The surface this nanobody covers is a largely helical patch, edged by loops, where small nonpolar side chains lie among charged and polar ones. It belongs to the phenylalanyl-tRNA synthetase alpha chain of Amycolatopsis. All structures and effects on binding here are computed, and none has been tested experimentally.

Target: MSALPPVRRDLSIAVAAEDRAEDLGDRVRTALGEDADLVESVEIRHETPCAQLPQQALARLGAERHQKNLLVRLVLRPLDRTLSDAEANVLRDRAYAALHQGTEHQWSGSQPPQRKRGEAPGSRDSGFR

Starting nanobody: QVQLVETGGGLVQAGGSLRLSCAASGRLSDLEIVAWFRQAPGTEREFVALITRSRLKRYADSVKGRFVISRDNDKNMAYLQMNSLKSEDTAIYYCGAVRRQRGGSTDSPEVYAYWGQGTQVTVSS

The two are predicted to dock like this:
Amino acid sequence: MSALPPVRRDLSIAVAAEDRAEDLGDRVRTALGEDADLVESVEIRHETPCAQLPQQALARLGAERHQKNLLVRLVLRPLDRTLSDAEANVLRDRAYAALHQGTEHQWSGSQPPQRKRGEAPGSRDSGFR
Amino acid sequence: QVQLVETGGGLVQAGGSLRLSCAASGRLSDLEIVAWFRQAPGTEREFVALITRSRLKRYADSVKGRFVISRDNDKNMAYLQMNSLKSEDTAIYYCGAVRRQRGGSTDSPEVYAYWGQGTQVTVSS
Repeated sequence: MSALPPVRRDLSIAVAAEDRAEDLGDRVRTALGEDADLVESVEIRHETPCAQLPQQALARLGAERHQKNLLVRLVLRPLDRTLSDAEANVLRDRAYAALHQGTEHQWSGSQPPQRKRGEAPGSRDSGFR
Repeated sequence: QVQLVETGGGLVQAGGSLRLSCAASGRLSDLEIVAWFRQAPGTEREFVALITRSRLKRYADSVKGRFVISRDNDKNMAYLQMNSLKSEDTAIYYCGAVRRQRGGSTDSPEVYAYWGQGTQVTVSS
């Protein structure tokens, strides 16, 4: 069992209303092929019927009202080496392409800030807009 | 500072093949991601393929199975082998790269810090 820390990535996707976490995990593992061993889990963090979304959110997803929007967390656990942020982001984007059933492939404009070791004077703001 | 120079573009008939090359000044191994993008007139720059330093690859759906990306760290070169070319592949092809990807979608041009000048690929029907 690897002692290396896991890496997590969140995705906002549109899927069929009947899709379950097990279905999503299977699709991710199939899409990642030889790299599927890096996926520890695919977790649904939030679920919203698309019929309850505002029109702008539907348009950004390219989703239809009969679908649902999921916030999904990929947990990636390397076995024999540290997984870089670039590698995790590539795996996230491959998973996104395999999971998202909307007609628009929009990355959200803002992301939660991640803290890196920095030497800024301390007045750095990492919010949106 | 990294400079990228694309070569290998040209005119080819549909069904044909081309190999694009991207020469990097400095060490290619310092670049976490090398990617190919393309732009046809009147469109935005579109993701084609990427390869990480550890050789993870990703392709746009429109080219999967036809294009192969590779890198040769000893020669500081990256390549895009394009097979079974179609008229819709006509575009200027750009090599892009980043030393350290911090966030954003890997198919977004804003992720990449270094760009070449581009090489034209024209596929005649």

Numbering runs sequentially along each chain, without an antibody scheme. Residues belong to the nanobody unless labelled as the target's. Each variant is made from and compared with the baseline, the best design so far.

## Variant 1

Thr52 rests on target Val90 and Ser105 on target Trp107, while Thr106 packs against target Asn89 and Val90 and hydrogen-bonds to target Asp93. How would you characterise the effect of valine in place of Thr52, proline in place of Ser105 and isoleucine in place of Thr106?

Result: Strongly unfavourable, as modelled, with no reliable pose. Isoleucine lacks threonine's hydroxyl and proline restricts the backbone, so either could unsettle CDR3.

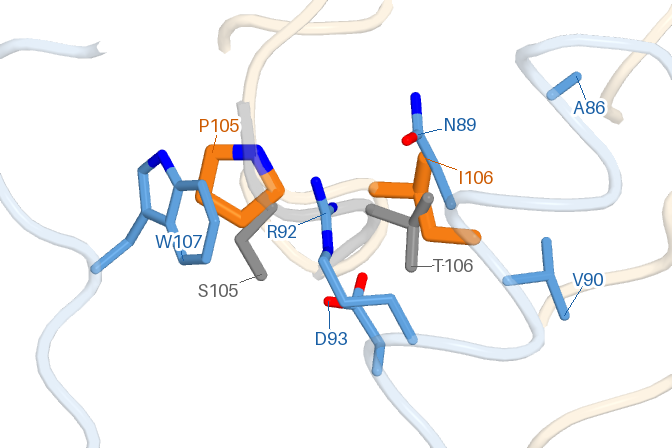
Isoleucine 106 and proline 105, overlaid on the baseline pose near target Asp93 and Trp107, with old side chains gray, new ones orange and target residues blue. Each close-up shows one of several predicted models, with close polar atoms joined by dashes; the discussion ignores those that don't recur across predictions.

## Variant 2

Glu32 touches target Ala86, Lys57 grazes target Val90 and Arg94, and Thr106 bonds to target Asp93. Is threonine in place of Glu32, glutamate in place of Lys57 and phenylalanine in place of Thr106 a gain or a loss?

Result: A large predicted loss, with no dependable placement. A bulky ring may not suit the polar site at 106, though all three mutations remain suspects.

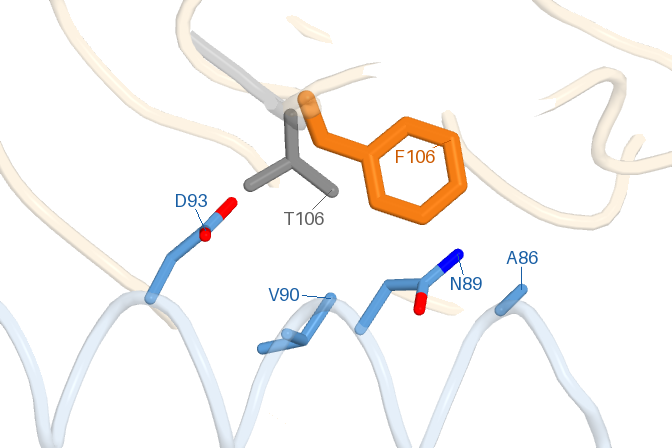
Phenylalanine 106, overlaid on the baseline pose near target Asn89, Val90 and Asp93.

## Variant 3

Thr52 meets target Val90, Gly103 brushes target Asn89, and Ser105 meets target Trp107. Would tyrosine in place of Thr52, threonine in place of Gly103 and tyrosine in place of Ser105 help or hurt?

Result: Hurt badly, by prediction. The pose is uncertain, and since every mutation adds bulk, crowding is plausible.

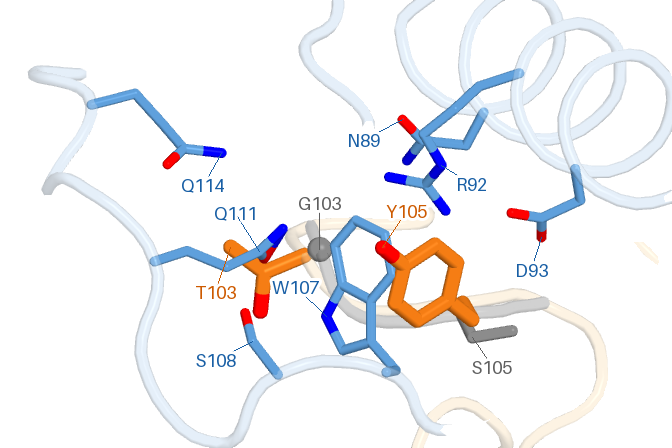
Tyrosine 105 and threonine 103, overlaid on the baseline pose near target Asn89 and Trp107.

## Variant 4

Glu32 contacts target Ala86 and Ser105 target Trp107; Arg102 has no steady partner. What is the effect of threonine in place of Glu32, serine in place of Arg102 and tyrosine in place of Ser105?

Result: Unfavourable: modelled binding suffers greatly and no clear pose emerges. Thr32 and Tyr105 each recur from earlier losses, but neither is tested alone.

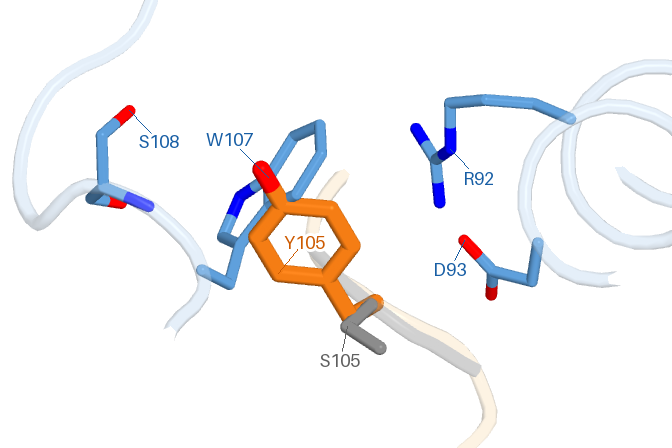
Tyrosine 105, overlaid on the baseline pose near target Asp93 and Trp107.

## Variant 5

Thr52 sits against target Val90; Gln101 packs on target Ala86 and Asn89, hydrogen-bonding to the latter. Is valine in place of Thr52 with asparagine in place of Gln101 a gain or a loss?

Result: Seemingly a heavy loss, with no trustworthy predicted pose. Both mutations are conservative, and the contacts offer no explanation.

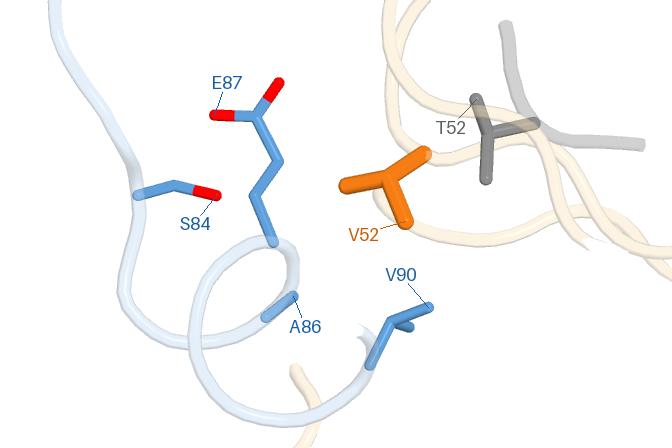
Valine in place of Thr52, near target Ala86, Glu87 and Val90.

## Variant 6

Gly103 skims target Asn89, and the Gly104 backbone hydrogen-bonds to target Arg92. Would aspartate in place of Gly103 and proline in place of Gly104 help or hurt?

Result: Hurt severely in the model, leaving placement unresolved. The loop may need backbone angles that glycine adopts easily.

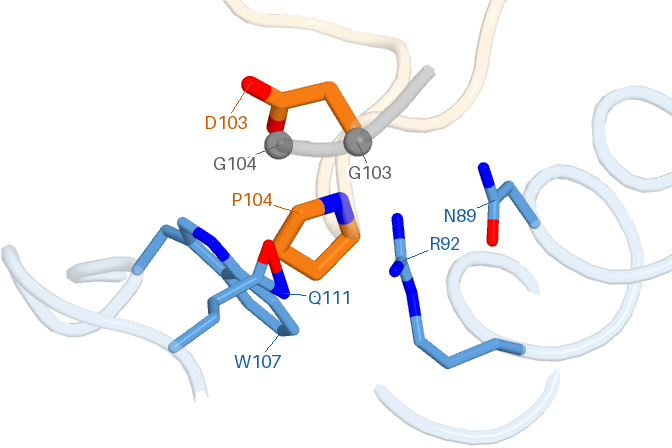
Proline 104 and aspartate 103, overlaid on the baseline pose near target Asn89 and Arg92.

## Variant 7

Ile33 packs against target Ala86, while Arg102 makes no lasting contact. How would you characterise methionine in place of Ile33 with tryptophan in place of Arg102?

Result: Neutral: predicted binding is about the same, and the baseline stays. Met33 keeps the nonpolar contact and Trp102 only grazes target Asn89. The pose shifts and Arg58 forms a salt bridge with target Asp93, without evident net benefit.

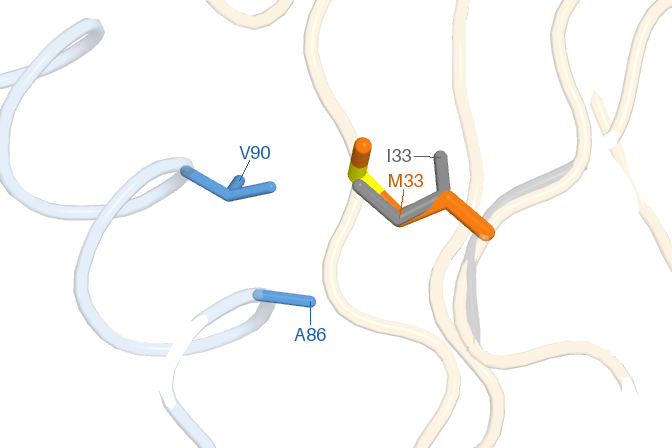
Methionine in place of Ile33 near target Ala86 and Val90, with the old binder overlaid on the new pose.

## Variant 8

Leu50 and Thr52 both touch target Val90, and Gln101 bonds to target Asn89. Is methionine in place of Leu50, valine in place of Thr52 and tryptophan in place of Gln101 a gain or a loss?

Result: A steep computed loss, without a credible pose. Tryptophan may be too large to stand in for the amide at 101.

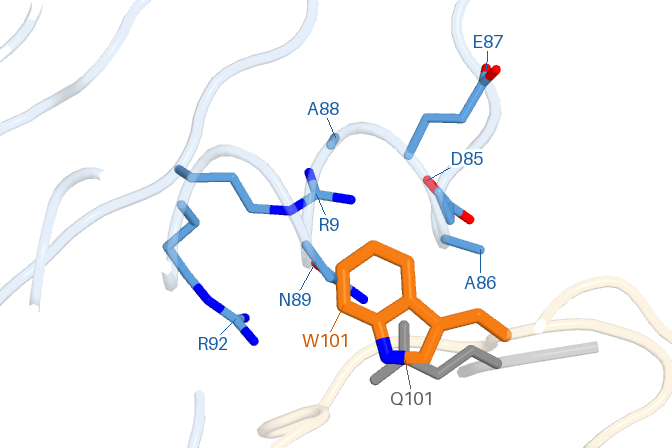
Tryptophan 101, overlaid on the baseline pose near target Ala86 and Asn89.

## Variant 9

Ser54 hydrogen-bonds to target Glu87, Lys57 lightly touches target Val90 and Arg94, and Arg58 lies against target Asp93 and Arg94. Would glycine in place of Ser54, serine in place of Lys57 and isoleucine in place of Arg58 help or hurt?

Result: Hurt greatly, as predicted, with no settled pose. Branched, nonpolar isoleucine may cover the charged pair poorly, though its share is unknown.

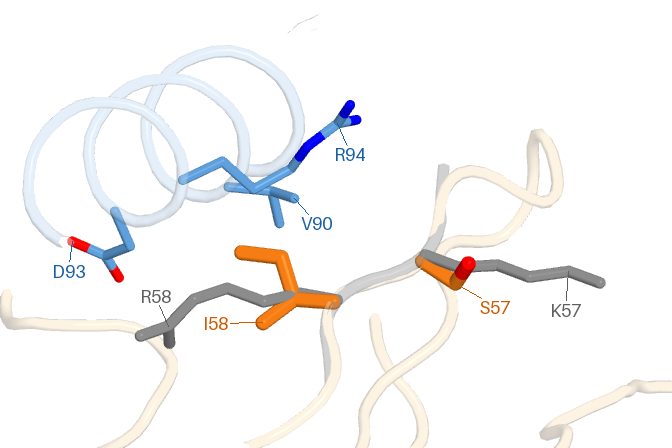
Isoleucine 58 and serine 57, overlaid on the baseline pose near target Asp93 and Arg94.

## Variant 10

Arg58 packs on target Asp93 and Arg94, Gln101 meets target Ala86 and Asn89, and Pro109 has no stable contact. What is the effect of tyrosine in place of Arg58, asparagine in place of Gln101 and glutamate in place of Pro109?

Result: Strongly favourable in prediction; all three mutations enter the baseline. Tyr58 covers the same pair, perhaps helped by a flat ring that can stack against arginine. Asn101 still touches target Ala86 and bonds to target Asn89, while Glu109 finds no steady partner. The shifted pose brings Asp107 near the like-charged target Asp93. No single mutation can be credited.

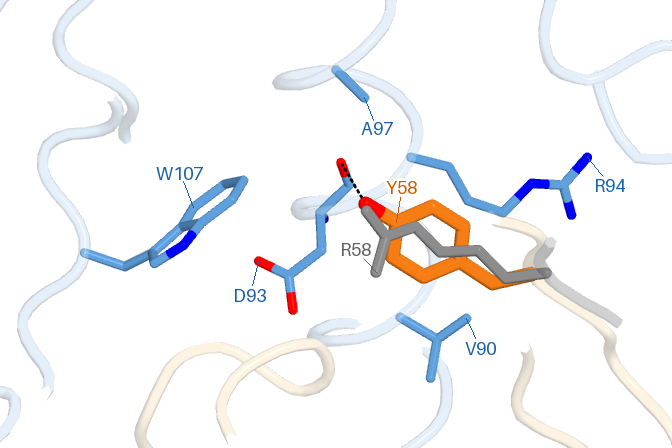
Tyrosine in place of Arg58, near target Asp93, Arg94 and Ala97.

## Variant 11

Ile33 touches target Ala86, Tyr58 target Asp93 and Arg94, and Ser105 target Trp107. Is valine in place of Ile33, leucine in place of Tyr58 and aspartate in place of Ser105 a gain or a loss?

Result: A major predicted loss, and the pose is unclear. As in variant 9, an aliphatic residue at 58 may suit its charged neighbours poorly.

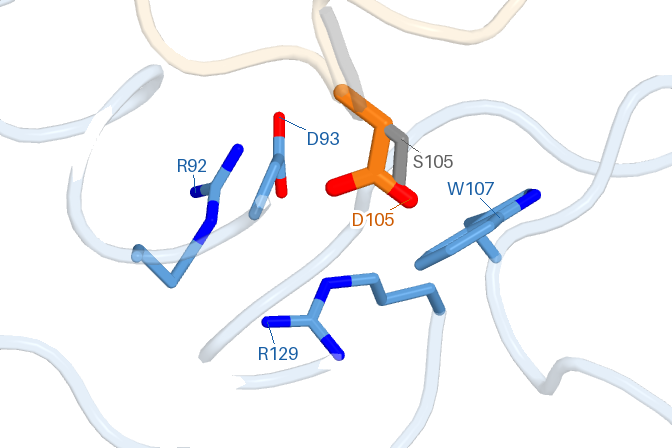
Aspartate 105, overlaid on the baseline pose near target Asp93 and Trp107.

## Variant 12

Thr52 contacts target Val90; Arg99 has no consistent target contact. Would valine in place of Thr52 and tyrosine in place of Arg99 help or hurt?

Result: Hurt sharply, as computed, with no convincing placement. The contacts do not explain it, though Arg99 might support the shape of CDR3.

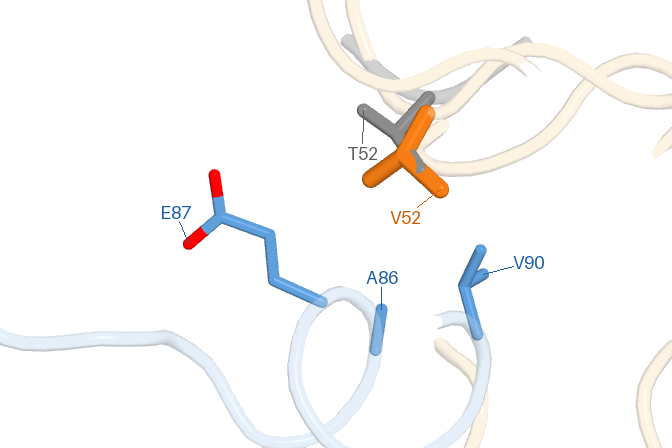
Valine 52, overlaid on the baseline pose near target Glu87 and Val90.

## Variant 13

Thr52 packs on target Val90, and the Lys57 backbone now hydrogen-bonds to target Arg94. How would you characterise valine in place of Thr52 with threonine in place of Lys57?

Result: Favourable: predicted binding improves, and both mutations join the baseline. The pose shifts but both contacts persist. Valine offers target Val90 a fully nonpolar partner, and removing lysine may ease repulsion from target Arg94. Given its earlier losses, Val52 seems to depend on the accompanying mutations.

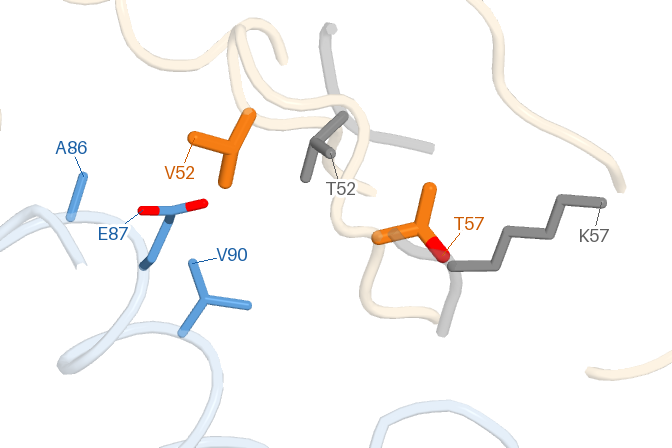
Valine in place of Thr52 and threonine in place of Lys57, with target Glu87 and Val90.

## Variant 14

Ser54 hydrogen-bonds to target Glu87, and Thr106 to target Asp93. Is tyrosine in place of Ser54 and of Thr106 a gain or a loss?

Result: A large modelled loss, with no firm pose. Tyrosine keeps a hydroxyl but probably holds it too far out for these bonds.

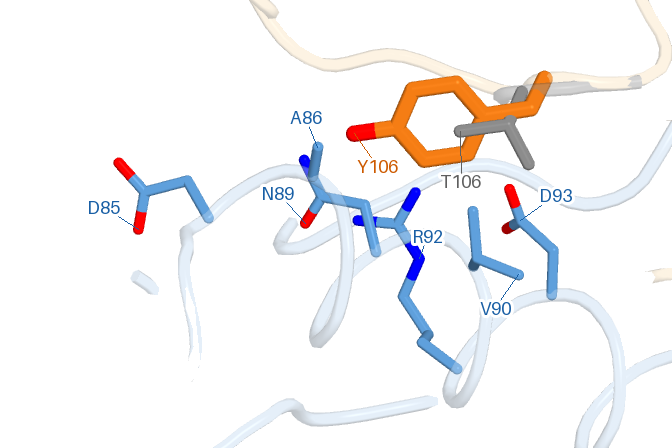
Tyrosine 106, overlaid on the baseline pose near target Asn89, Val90 and Asp93.

## Variant 15

Leu56 nestles among target Asp35, Glu87, Val90 and Leu91, and Ser105 touches target Trp107. Would glutamate in place of Leu56 and of Ser105 help or hurt?

Result: Hurt badly, by prediction. In a different pose, Glu56 has no steady contact and Glu105 merely brushes target Arg117. An acid at 56 probably sacrifices hydrophobic packing and repels the target's nearby acids.

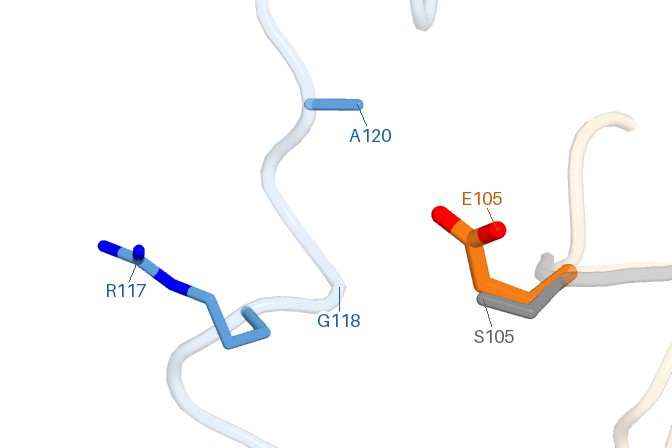
Glutamate 105 near target Arg117, with the old binder overlaid on the new pose.

## Variant 16

Thr106 packs on target Asn89 and Val90 and bonds to target Asp93; Glu109 grazes target Pro113. What is the effect of glutamine in place of Thr106 with arginine in place of Glu109?

Result: Strongly unfavourable, as modelled. Gln106 bonds instead to target Asn89 and the backbone of target Ala86, and Arg109 has no steady partner. The shifted pose adds contacts from Glu32 to target Ser84 and from Val52 to target Ala86, but Leu50 leaves target Val90 and Asn101 loses its partners. The longer glutamine may displace Asn101.

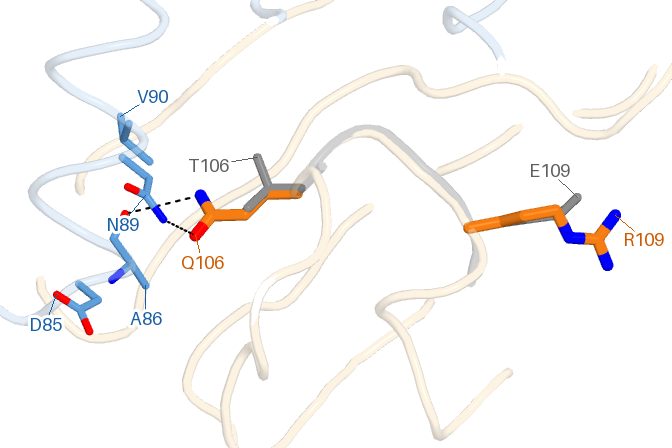
Glutamine 106 and arginine 109, with target Ala86 and Asn89 and the old binder overlaid on the new pose.

## Variant 17

Ser54 bonds to target Glu87, Ser105 rests on target Trp107, and Ser108 has no regular contact. Is glycine in place of Ser54, aspartate in place of Ser105 and glycine in place of Ser108 a gain or a loss?

Result: Seemingly a wash in prediction, so the baseline stays. The pose shifts, Gly54 loses the bond, Leu56 leaves target Val90, and Gly108 grazes target Trp107. Asp105 keeps the tryptophan contact and bonds to the backbone of target Ser108, but approaches the like-charged target Asp93. Gains and losses may cancel.

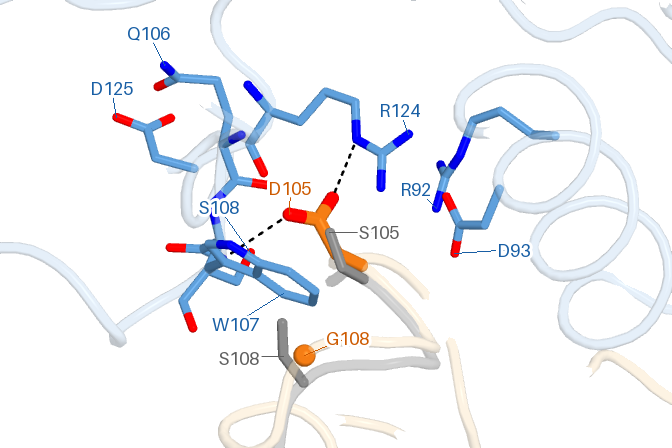
Aspartate 105 and glycine 108, near target Asp93, Trp107 and Ser108.

## Variant 18

Leu56 contacts target Asp35, Glu87, Val90 and Leu91, and the Thr57 backbone bonds to target Arg94. Would methionine in place of Leu56 and proline in place of Thr57 help or hurt?

Result: Hurt, as computed. The pose shifts, Met56 loses target Asp35, and Pro57 only skims target Val90 and Arg94. The missing backbone bond is a likely contributor.

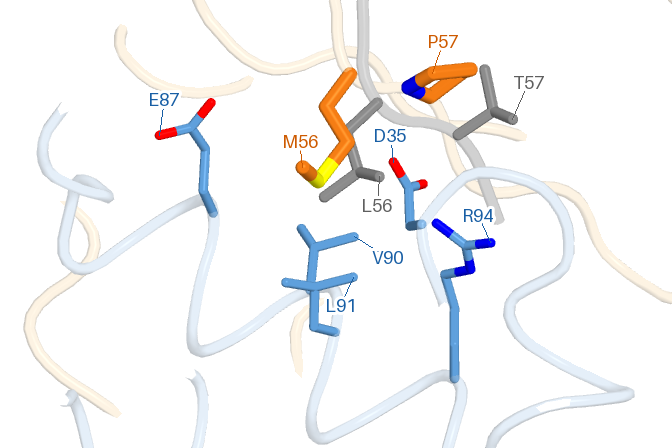
Methionine 56 and proline 57, near target Asp35, Leu91 and Arg94.

## What this target wants

The best design is variant 13, predicted to bind far better than the start, with a confidently modelled interface. It carries Val52, Thr57, Tyr58, Asn101 and Glu109.

Final nanobody: QVQLVETGGGLVQAGGSLRLSCAASGRLSDLEIVAWFRQAPGTEREFVALIVRSRLTYYADSVKGRFVISRDNDKNMAYLQMNSLKSEDTAIYYCGAVRRNRGGSTDSEEVYAYWGQGTQVTVSS

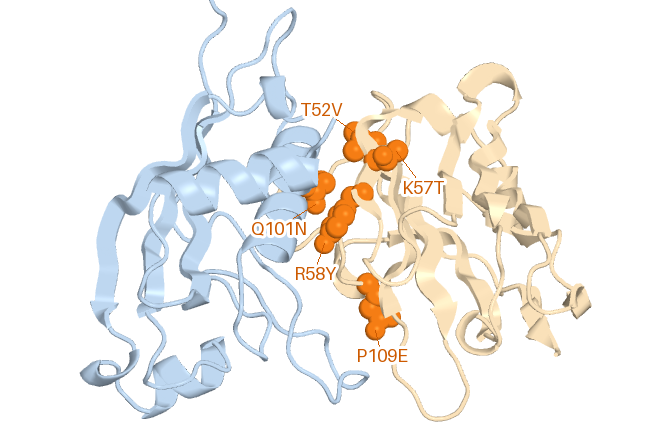
The final complex, with the target pale blue, the binder pale orange and the mutated side chains as orange spheres.

The predictions favour nonpolar Leu50, Val52 and Leu56 around target Val90, with Glu32 and Ile33 against target Ala86. They favour tyrosine at 58 over target Asp93 and Arg94, an amide at 101 for target Asn89, and threonine at 106 for target Asp93. Thr57 and Gly104 supply backbone bonds to target Arg94 and Arg92, and a compact residue at 105 meets target Trp107. Ser54's bond to target Glu87 appears more dispensable. At the edge, framework Glu44 touches target Lys116 and Arg117.

The predictions argue against larger residues at 106, tyrosine at 105, an acid at 56, aliphatic residues at 58, and proline at 57, 104 or 105. Because every variant combines mutations, each of these preferences remains an inference.